Refining a nanobody against a TIGR04076 family protein

The target is a TIGR04076 family protein with this sequence: MAHYADTSVNSLEGDTFQLYDLRIEVVCPPGERIMCGAKEGDYFTLEGEMLYLPPGQGISIYSLGAVLPLLAAKQRMTSKNDWMSTDADVACPDPNCPSRLRIVRTGVRTFKHGDTTVVPLHPKGPAKE

The binder starts as this nanobody, numbered sequentially rather than by an antibody scheme: EVQLVESGGGLVQPGGSLRLSCAASGFDLSFYLISWVRQAPGKGLEWIGRIDFEGDLKYNPSLKSLVTISRDNSKNTLYLQMNSLRAEDTATYYCARGLVTAGPGRISRKDVPYWGQGTTVTVSS

This is the structural model for those sequences.
Amino acid sequence: MAHYADTSVNSLEGDTFQLYDLRIEVVCPPGERIMCGAKEGDYFTLEGEMLYLPPGQGISIYSLGAVLPLLAAKQRMTSKNDWMSTDADVACPDPNCPSRLRIVRTGVRTFKHGDTTVVPLHPKGPAKE
Amino acid sequence: EVQLVESGGGLVQPGGSLRLSCAASGFDLSFYLISWVRQAPGKGLEWIGRIDFEGDLKYNPSLKSLVTISRDNSKNTLYLQMNSLRAEDTATYYCARGLVTAGPGRISRKDVPYWGQGTTVTVSS
């Protein structure tokens, strides 16, 4: 179980930050057939910075590769006007497959800086070369 | 520990109304997408609707006129108001965290990491 700060106080502490939790789901347009071996409704989640698969379900390594560059960005708080906030679908890497991976923000998780890294929040200035 | 506990089920007459509760613990439900789902005896799971962390609501179109989802953040509790109940609404009702949406015939218990134990509603004269 991921640990997080008491979110009932809206992250009142100054050393916290928030990430979106995500669900990534295989979807297929009505009447189309998935050609890449995935099944409609197959999914995985990001809860904090951990990826979870349902028991017994696989994920295509190629589909995972297609979405990985977007996952960290989708977890960050972006402007509502940013296309990262509006666009959810990633095409299957197989050009003959109409399936998509749909990335949905499913929640907001609060972290304390000191619980996630040993680097101080306010480090000393850079060293001279 | 993440927990969801449903309550408020029971026996109700046709045409009646009932409000179900889903009490969350171990997380702040106002920061998460929470769904209501039901399962009638001998039937599959049916998605009812959900509220997301921005307060946006979506409903199963076939149930939209019969149900209302609401949230009381001060009690960390989600509600399902059901009106004009019919025998076909007899089911066990669950809340679930992380189920975004699905057609009624596509939900499996594997589709969601967190489920409540359910509360049973029986509509009978």

Every structure and binding outcome here is predicted by computation, and none is measured.

The first candidate carries F31N in the binder's CDR1 loop. F31 rests against target V108, and their backbones share a hydrogen bond. The candidate scores above the starting design, so N31 is kept. Asparagine preserves both contacts, and the neighboring binder Y32 gains a hydrogen bond to target D21. The ring is evidently dispensable, and a smaller, polar amide may suit these surroundings better.

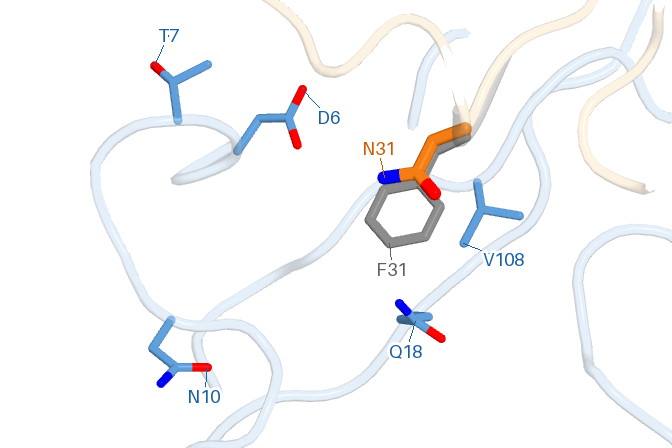
F31N near target D6, T7, N10, Q18 and V108, with the old side chain in gray, the new one in orange and target residues in blue. Only one of the repeated predictions is pictured each time, with dashes for its possible hydrogen bonds; the description keeps to bonds found in a majority of the models.

F53L alters CDR2, where F53 lies against target Y20 and the strand from R105 to V108. The predicted effect is negative, and F53 stays. Leucine reaches most of this patch but misses V108. Elsewhere, binder Y32 loses its bond to target D21, and binder Y114 no longer nestles against target E47. A broad, flat ring probably covers the patch better and steadies the rest of the interface.

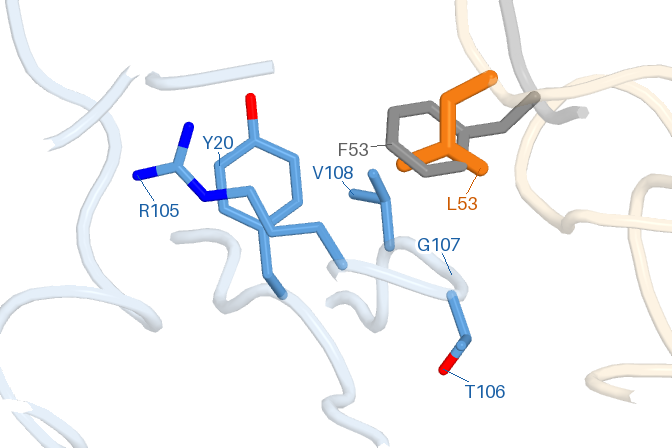
F53L beside target Y20 and R105 through V108.

The next candidate combines F27Y+F53P+L99P. Binder F27 has no lasting contact with the target, F53 covers the patch around target Y20, and L99 only grazes target R23. Predicted binding is far weaker, and all three substitutions are dropped. No reliable bound arrangement emerges. Loss of the ring at 53 is a plausible cause, as is loop distortion by either proline, but their effects cannot be separated.

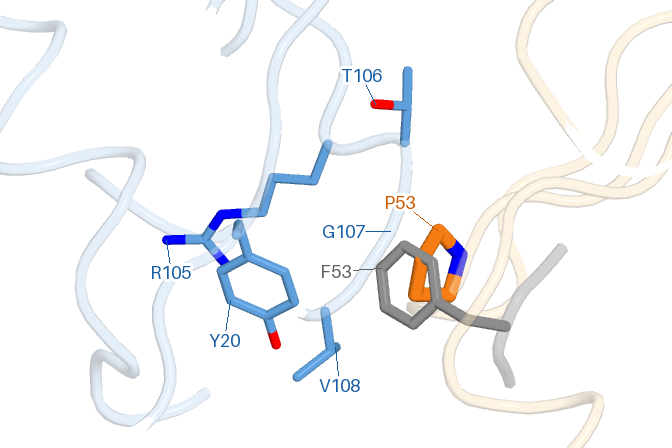
F53P with target Y20 and R105 through V108.

N31V replaces the asparagine that touches target V108 and pairs with its backbone. This candidate scores below the best design so far and is set aside. Valine makes the same two contacts, so they do not explain the difference. Its hydrophobicity, or its branching close to the backbone, may be less suited to this part of CDR1.

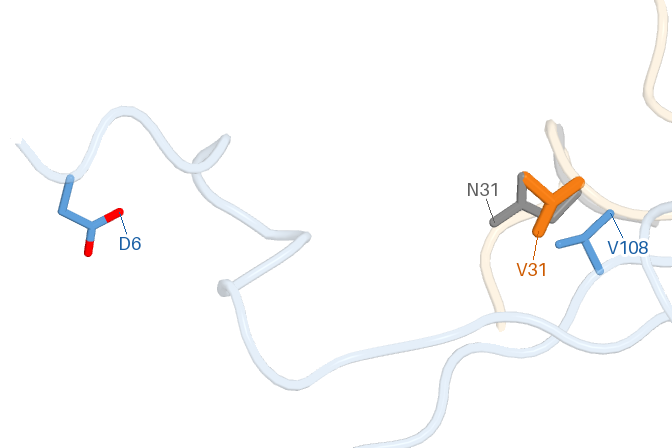
N31V near target D6 and V108.

Y32S shortens the adjacent CDR1 residue, whose tyrosine hydrogen-bonds to target D21 and leans on both D21 and G107. The substitution is expected to hurt badly, so Y32 remains. The binder can no longer be placed on the target with confidence. Serine also has a hydroxyl group, but it presumably lacks the reach to deliver it to the aspartate, and it offers no ring for packing.

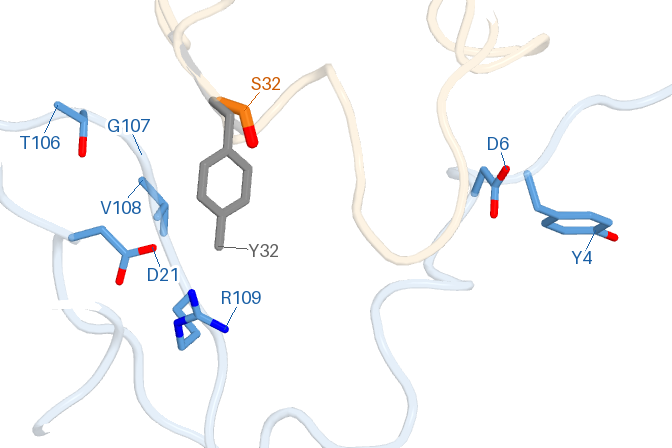
Y32S among target Y4, D6, D21 and T106 through R109.

F53T puts a small polar residue in place of the ring that spans target Y20 and R105 through V108. The predicted effect is strongly negative, and the substitution is rejected. The modelled complex is too uncertain to assign contacts. Threonine offers even less nonpolar surface than leucine, which may be why it costs more.

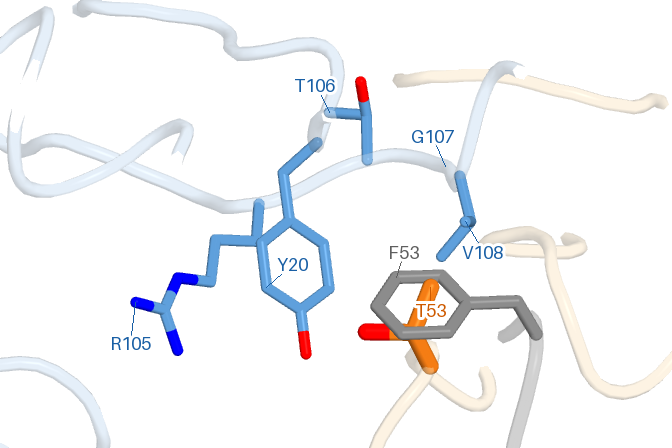
F53T alongside target Y20 and R105 through V108.

With N31T, threonine replaces the CDR1 asparagine that packs and pairs with target V108. Predicted binding is weaker, and N31 is retained. Threonine keeps the backbone hydrogen bond but loses the packing. Polarity alone therefore seems insufficient. Since phenylalanine, valine and threonine all trail asparagine, the preference may lie in its amide or in the backbone shapes it readily adopts.

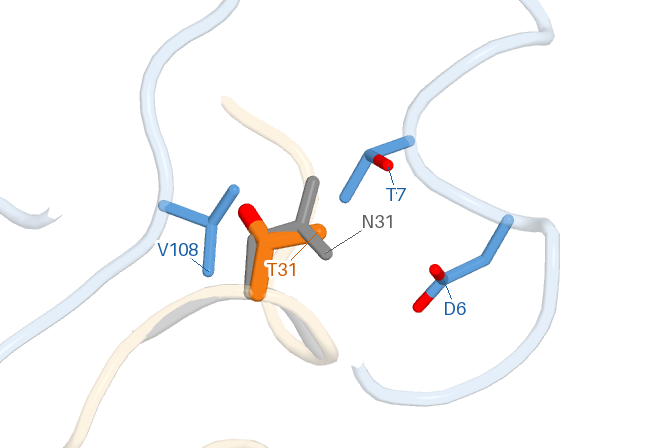
N31T near target D6, T7 and V108.

R97Y+K110Y+Y114H changes three residues of the binder's CDR3. R97 sits near the like charge of target R109. K110 forms a salt bridge with target D42 and a backbone hydrogen bond to target Y43, while Y114 touches and hydrogen-bonds to target E47. The candidate scores far below the best design so far and is discarded. It yields no dependable model of the complex. Any relief of charge repulsion seems outweighed, perhaps by disrupted contacts with the two acidic residues, though no single substitution can be blamed.

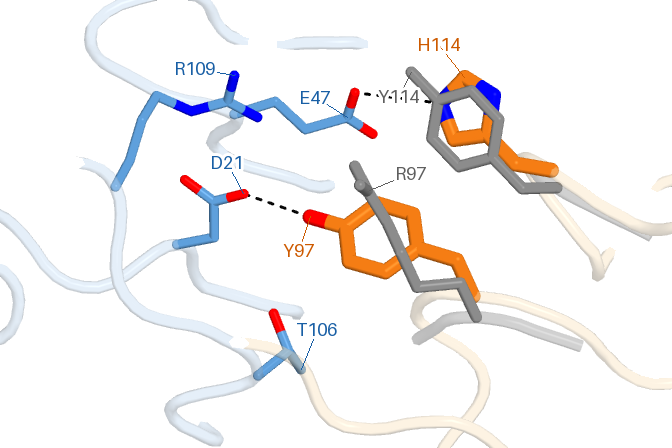
R97Y and Y114H with target D21, E47, T106 and R109.

F53I places a branched hydrophobic residue where phenylalanine meets target Y20 and R105 through V108. It is expected to hurt, and F53 stays. Isoleucine misses target T106 and V108, and the binder shifts position. Binder Y32 loses its bond to target D21, and binder Y114 loses both its bond and its packing with target E47. As with leucine, hydrophobicity appears unable to make up for the ring's shape.

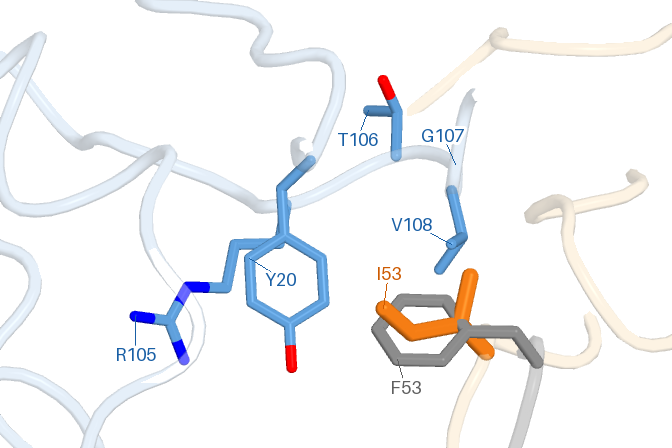
F53I next to target Y20 and R105 through V108.

D111S removes a negative charge from CDR3, at a residue whose backbone hydrogen-bonds to target R23. Predicted binding is stronger, and S111 joins N31 in the best design so far. The backbone bond persists, while binder V100 loses its packing against R23, so the contacts do not account for the gain. A small neutral side chain may simply be easier to accommodate than a carboxylate.

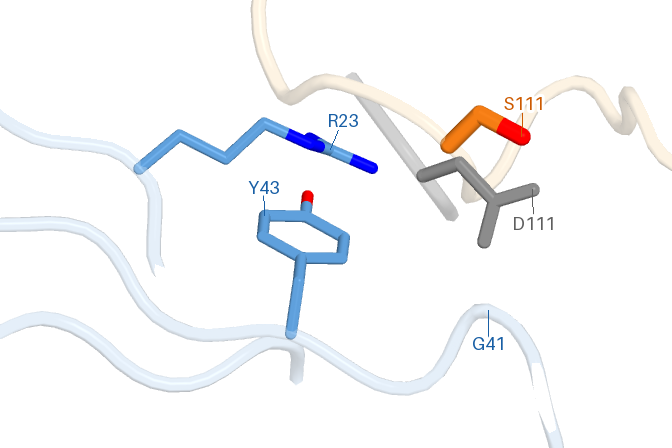
D111S near target R23, G41 and Y43.

T101S trims a methyl group from a CDR3 residue that makes no consistent contact with the target. The candidate scores about level with the best design so far, and T101 is kept. Serine does not engage the target either, which probably explains the indifference.

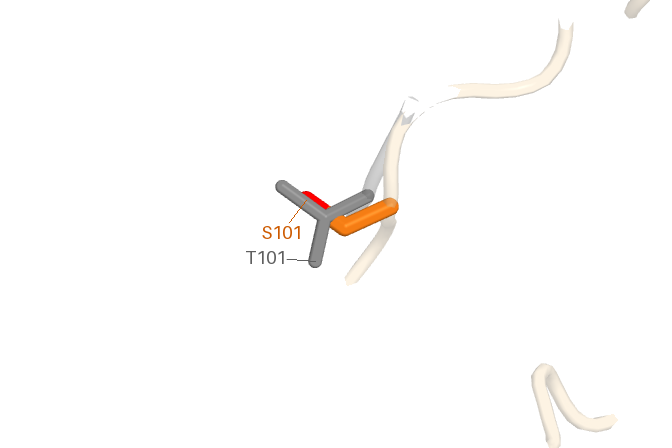
T101S, with no target residue close enough to be drawn.

Y32Q+F53M+Y114D replaces an aromatic residue in each binding loop. Binder Y32 bonds to target D21 and touches G107, F53 covers the patch around target Y20, and Y114 bonds to and packs against target E47. Predicted binding is much weaker, and none of the three is adopted. The prediction settles on no trustworthy placement. Three rings disappear together, and the new aspartate could repel E47, but the share of each substitution is unknown.

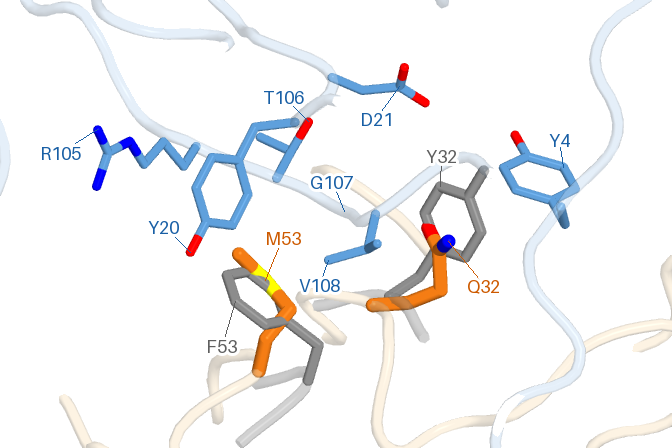
F53M and Y32Q with target Y4, Y20, D21 and R105 through V108.

K110R exchanges one positive side chain for another in CDR3. In the best design so far, K110 contacts the target through a backbone hydrogen bond to Y43. The predicted effect is neutral, so lysine stays. Arginine makes the same bond, as is reasonable for a contact that uses the main chain.

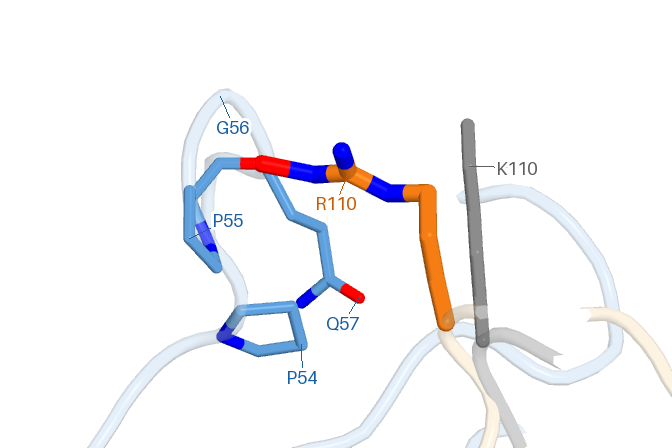
K110R near target P54, P55, G56 and Q57.

In CDR1, L29I alters a leucine that has no stable partner on the target. Predicted binding is essentially unchanged, and L29 remains. Isoleucine finds no partner either, and two hydrophobic residues of equal size probably support the loop about equally well.

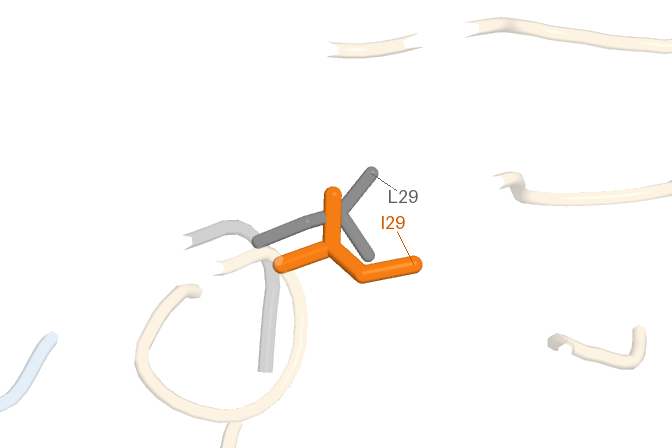
L29I, with no target residue near enough to show.

F53Y adds a hydroxyl group to the CDR2 ring lying on target Y20 and R105 through V108. It is expected neither to help nor to hurt, and phenylalanine is retained. Tyrosine touches all the same residues, including the V108 that leucine and isoleucine miss. This supports the inference that the patch favors an aromatic ring.

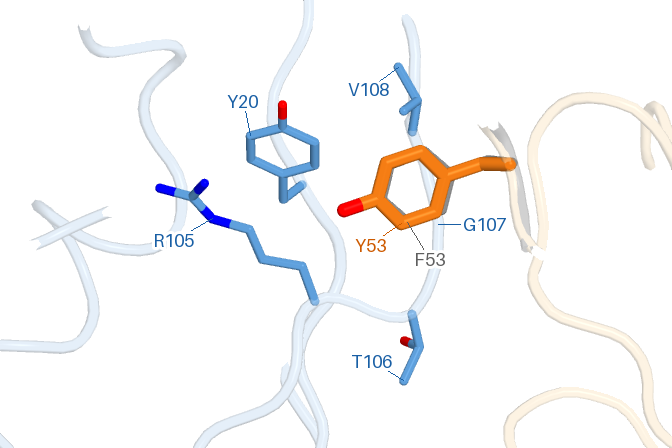
F53Y beside target Y20 and R105 through V108.

L33T+G105T+V112A spans CDR1 and CDR3. Binder L33 touches target T106 and pairs with its backbone, binder G105 has no regular contact, and binder V112 brushes target R23 and Y43. The predicted effect is positive, and all three substitutions are carried forward.

T33 keeps the backbone pairing and adds a side-chain hydrogen bond to the backbone of target T106. Binder T105 lightly touches target E40, and A112 makes a backbone hydrogen bond to target Y43. In addition, binder R97 gains a salt bridge with target E47, and binder G98 a backbone bond to target R23. Threonine's hydroxyl may suit the exposed strand while the smaller alanine lets CDR3 settle, but the gain can be credited only to the set.

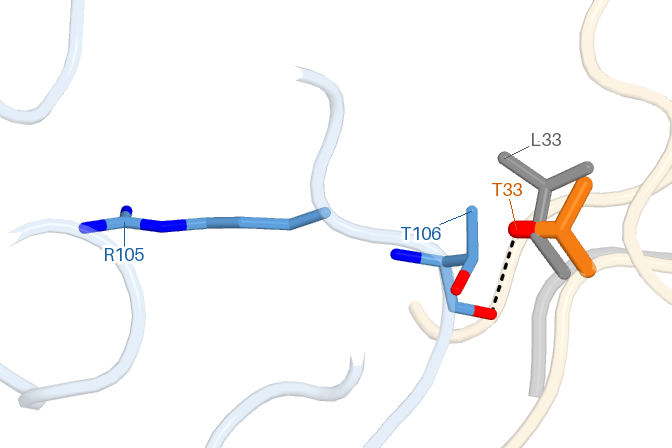
L33T beside target R105 and T106.

T33L+V100I+S111D restores two starting residues and enlarges a CDR3 valine. Binder T33 bonds to the backbone of target T106, V100 sits against target R23 and V104, and the S111 backbone bonds to R23. This candidate scores far below the best design so far and is not kept. The backbone bonds at 33 and 111 survive, and I100 even extends its packing to T106, but leucine cannot supply threonine's side-chain bond. The return of aspartate, already less favorable than serine at 111, probably contributes. Crowding by isoleucine is also possible, and the causes remain entangled.

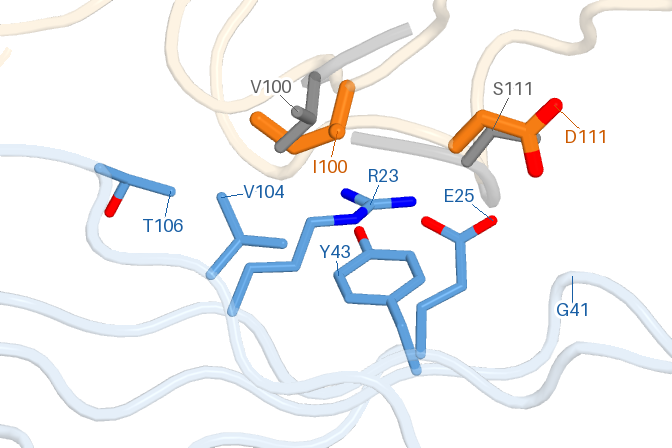
V100I and S111D with target R23, E25, G41, Y43, V104 and T106.

V100A shrinks the same valine, which contacts target R23 and V104. Predicted binding is about the same, and V100 stays. Alanine only skims target R23 and E25, and binder T33 loses its side-chain bond to target T106. Neither that bond nor the valine's packing appears essential, a caution against reading too much into any one contact.

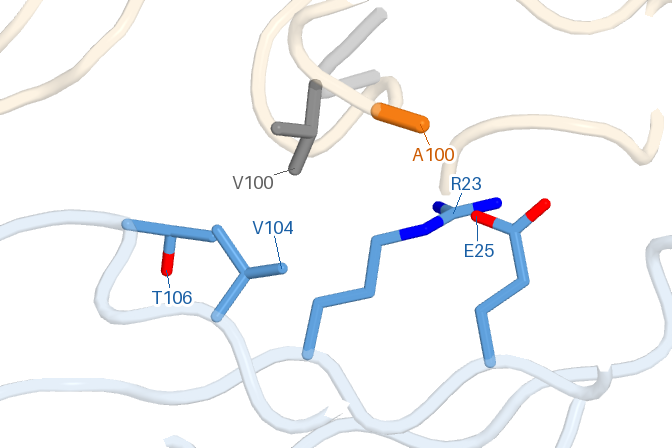
V100A near target R23, E25, V104 and T106.

The best design overall carries F31N+L33T+G105T+D111S+V112A. It scores far above the starting design, and its interface is predicted with moderate confidence. Its sequence is: EVQLVESGGGLVQPGGSLRLSCAASGFDLSNYTISWVRQAPGKGLEWIGRIDFEGDLKYNPSLKSLVTISRDNSKNTLYLQMNSLRAEDTATYYCARGLVTAGPTRISRKSAPYWGQGTTVTVSS

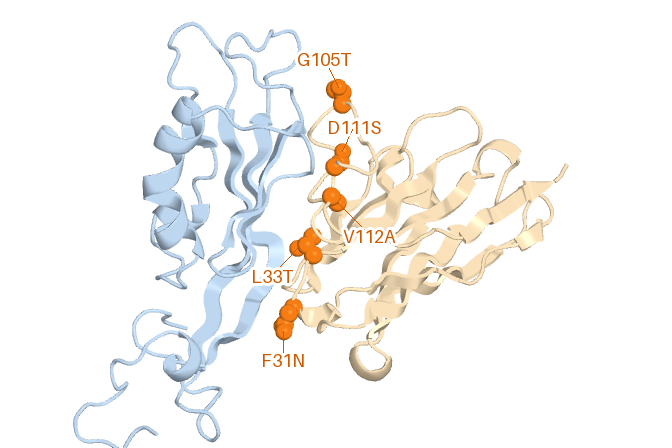
The whole final complex, with the target in pale blue, the binder in pale orange and the side chains that differ from the start as orange spheres.

The predictions favor a binder that pairs its CDR1 backbone with target T106 and V108 and supports that pairing with aromatic side chains. Binder position 53 does best with phenylalanine or tyrosine across target Y20 and R105 through V108, and position 32 with a tyrosine reaching target D21. Asparagine is the preferred residue among those tried at 31. Threonine at 33 is favored in combination with binder T105 and A112.

In CDR3, the favored design uses the backbone at 98 and 110 through 112 to bond to target R23 and Y43, with small neutral side chains at 111 and 112. Binder R97 and Y114 engage target E47, although neither is tested alone. Conservative substitutions at binder 29, 101 and 110, or alanine at 100, make little predicted difference. The predictions argue against the nonaromatic residues tried at 53, serine at 32, phenylalanine, valine or threonine at 31, aspartate at 111, and stripping several interface rings at once.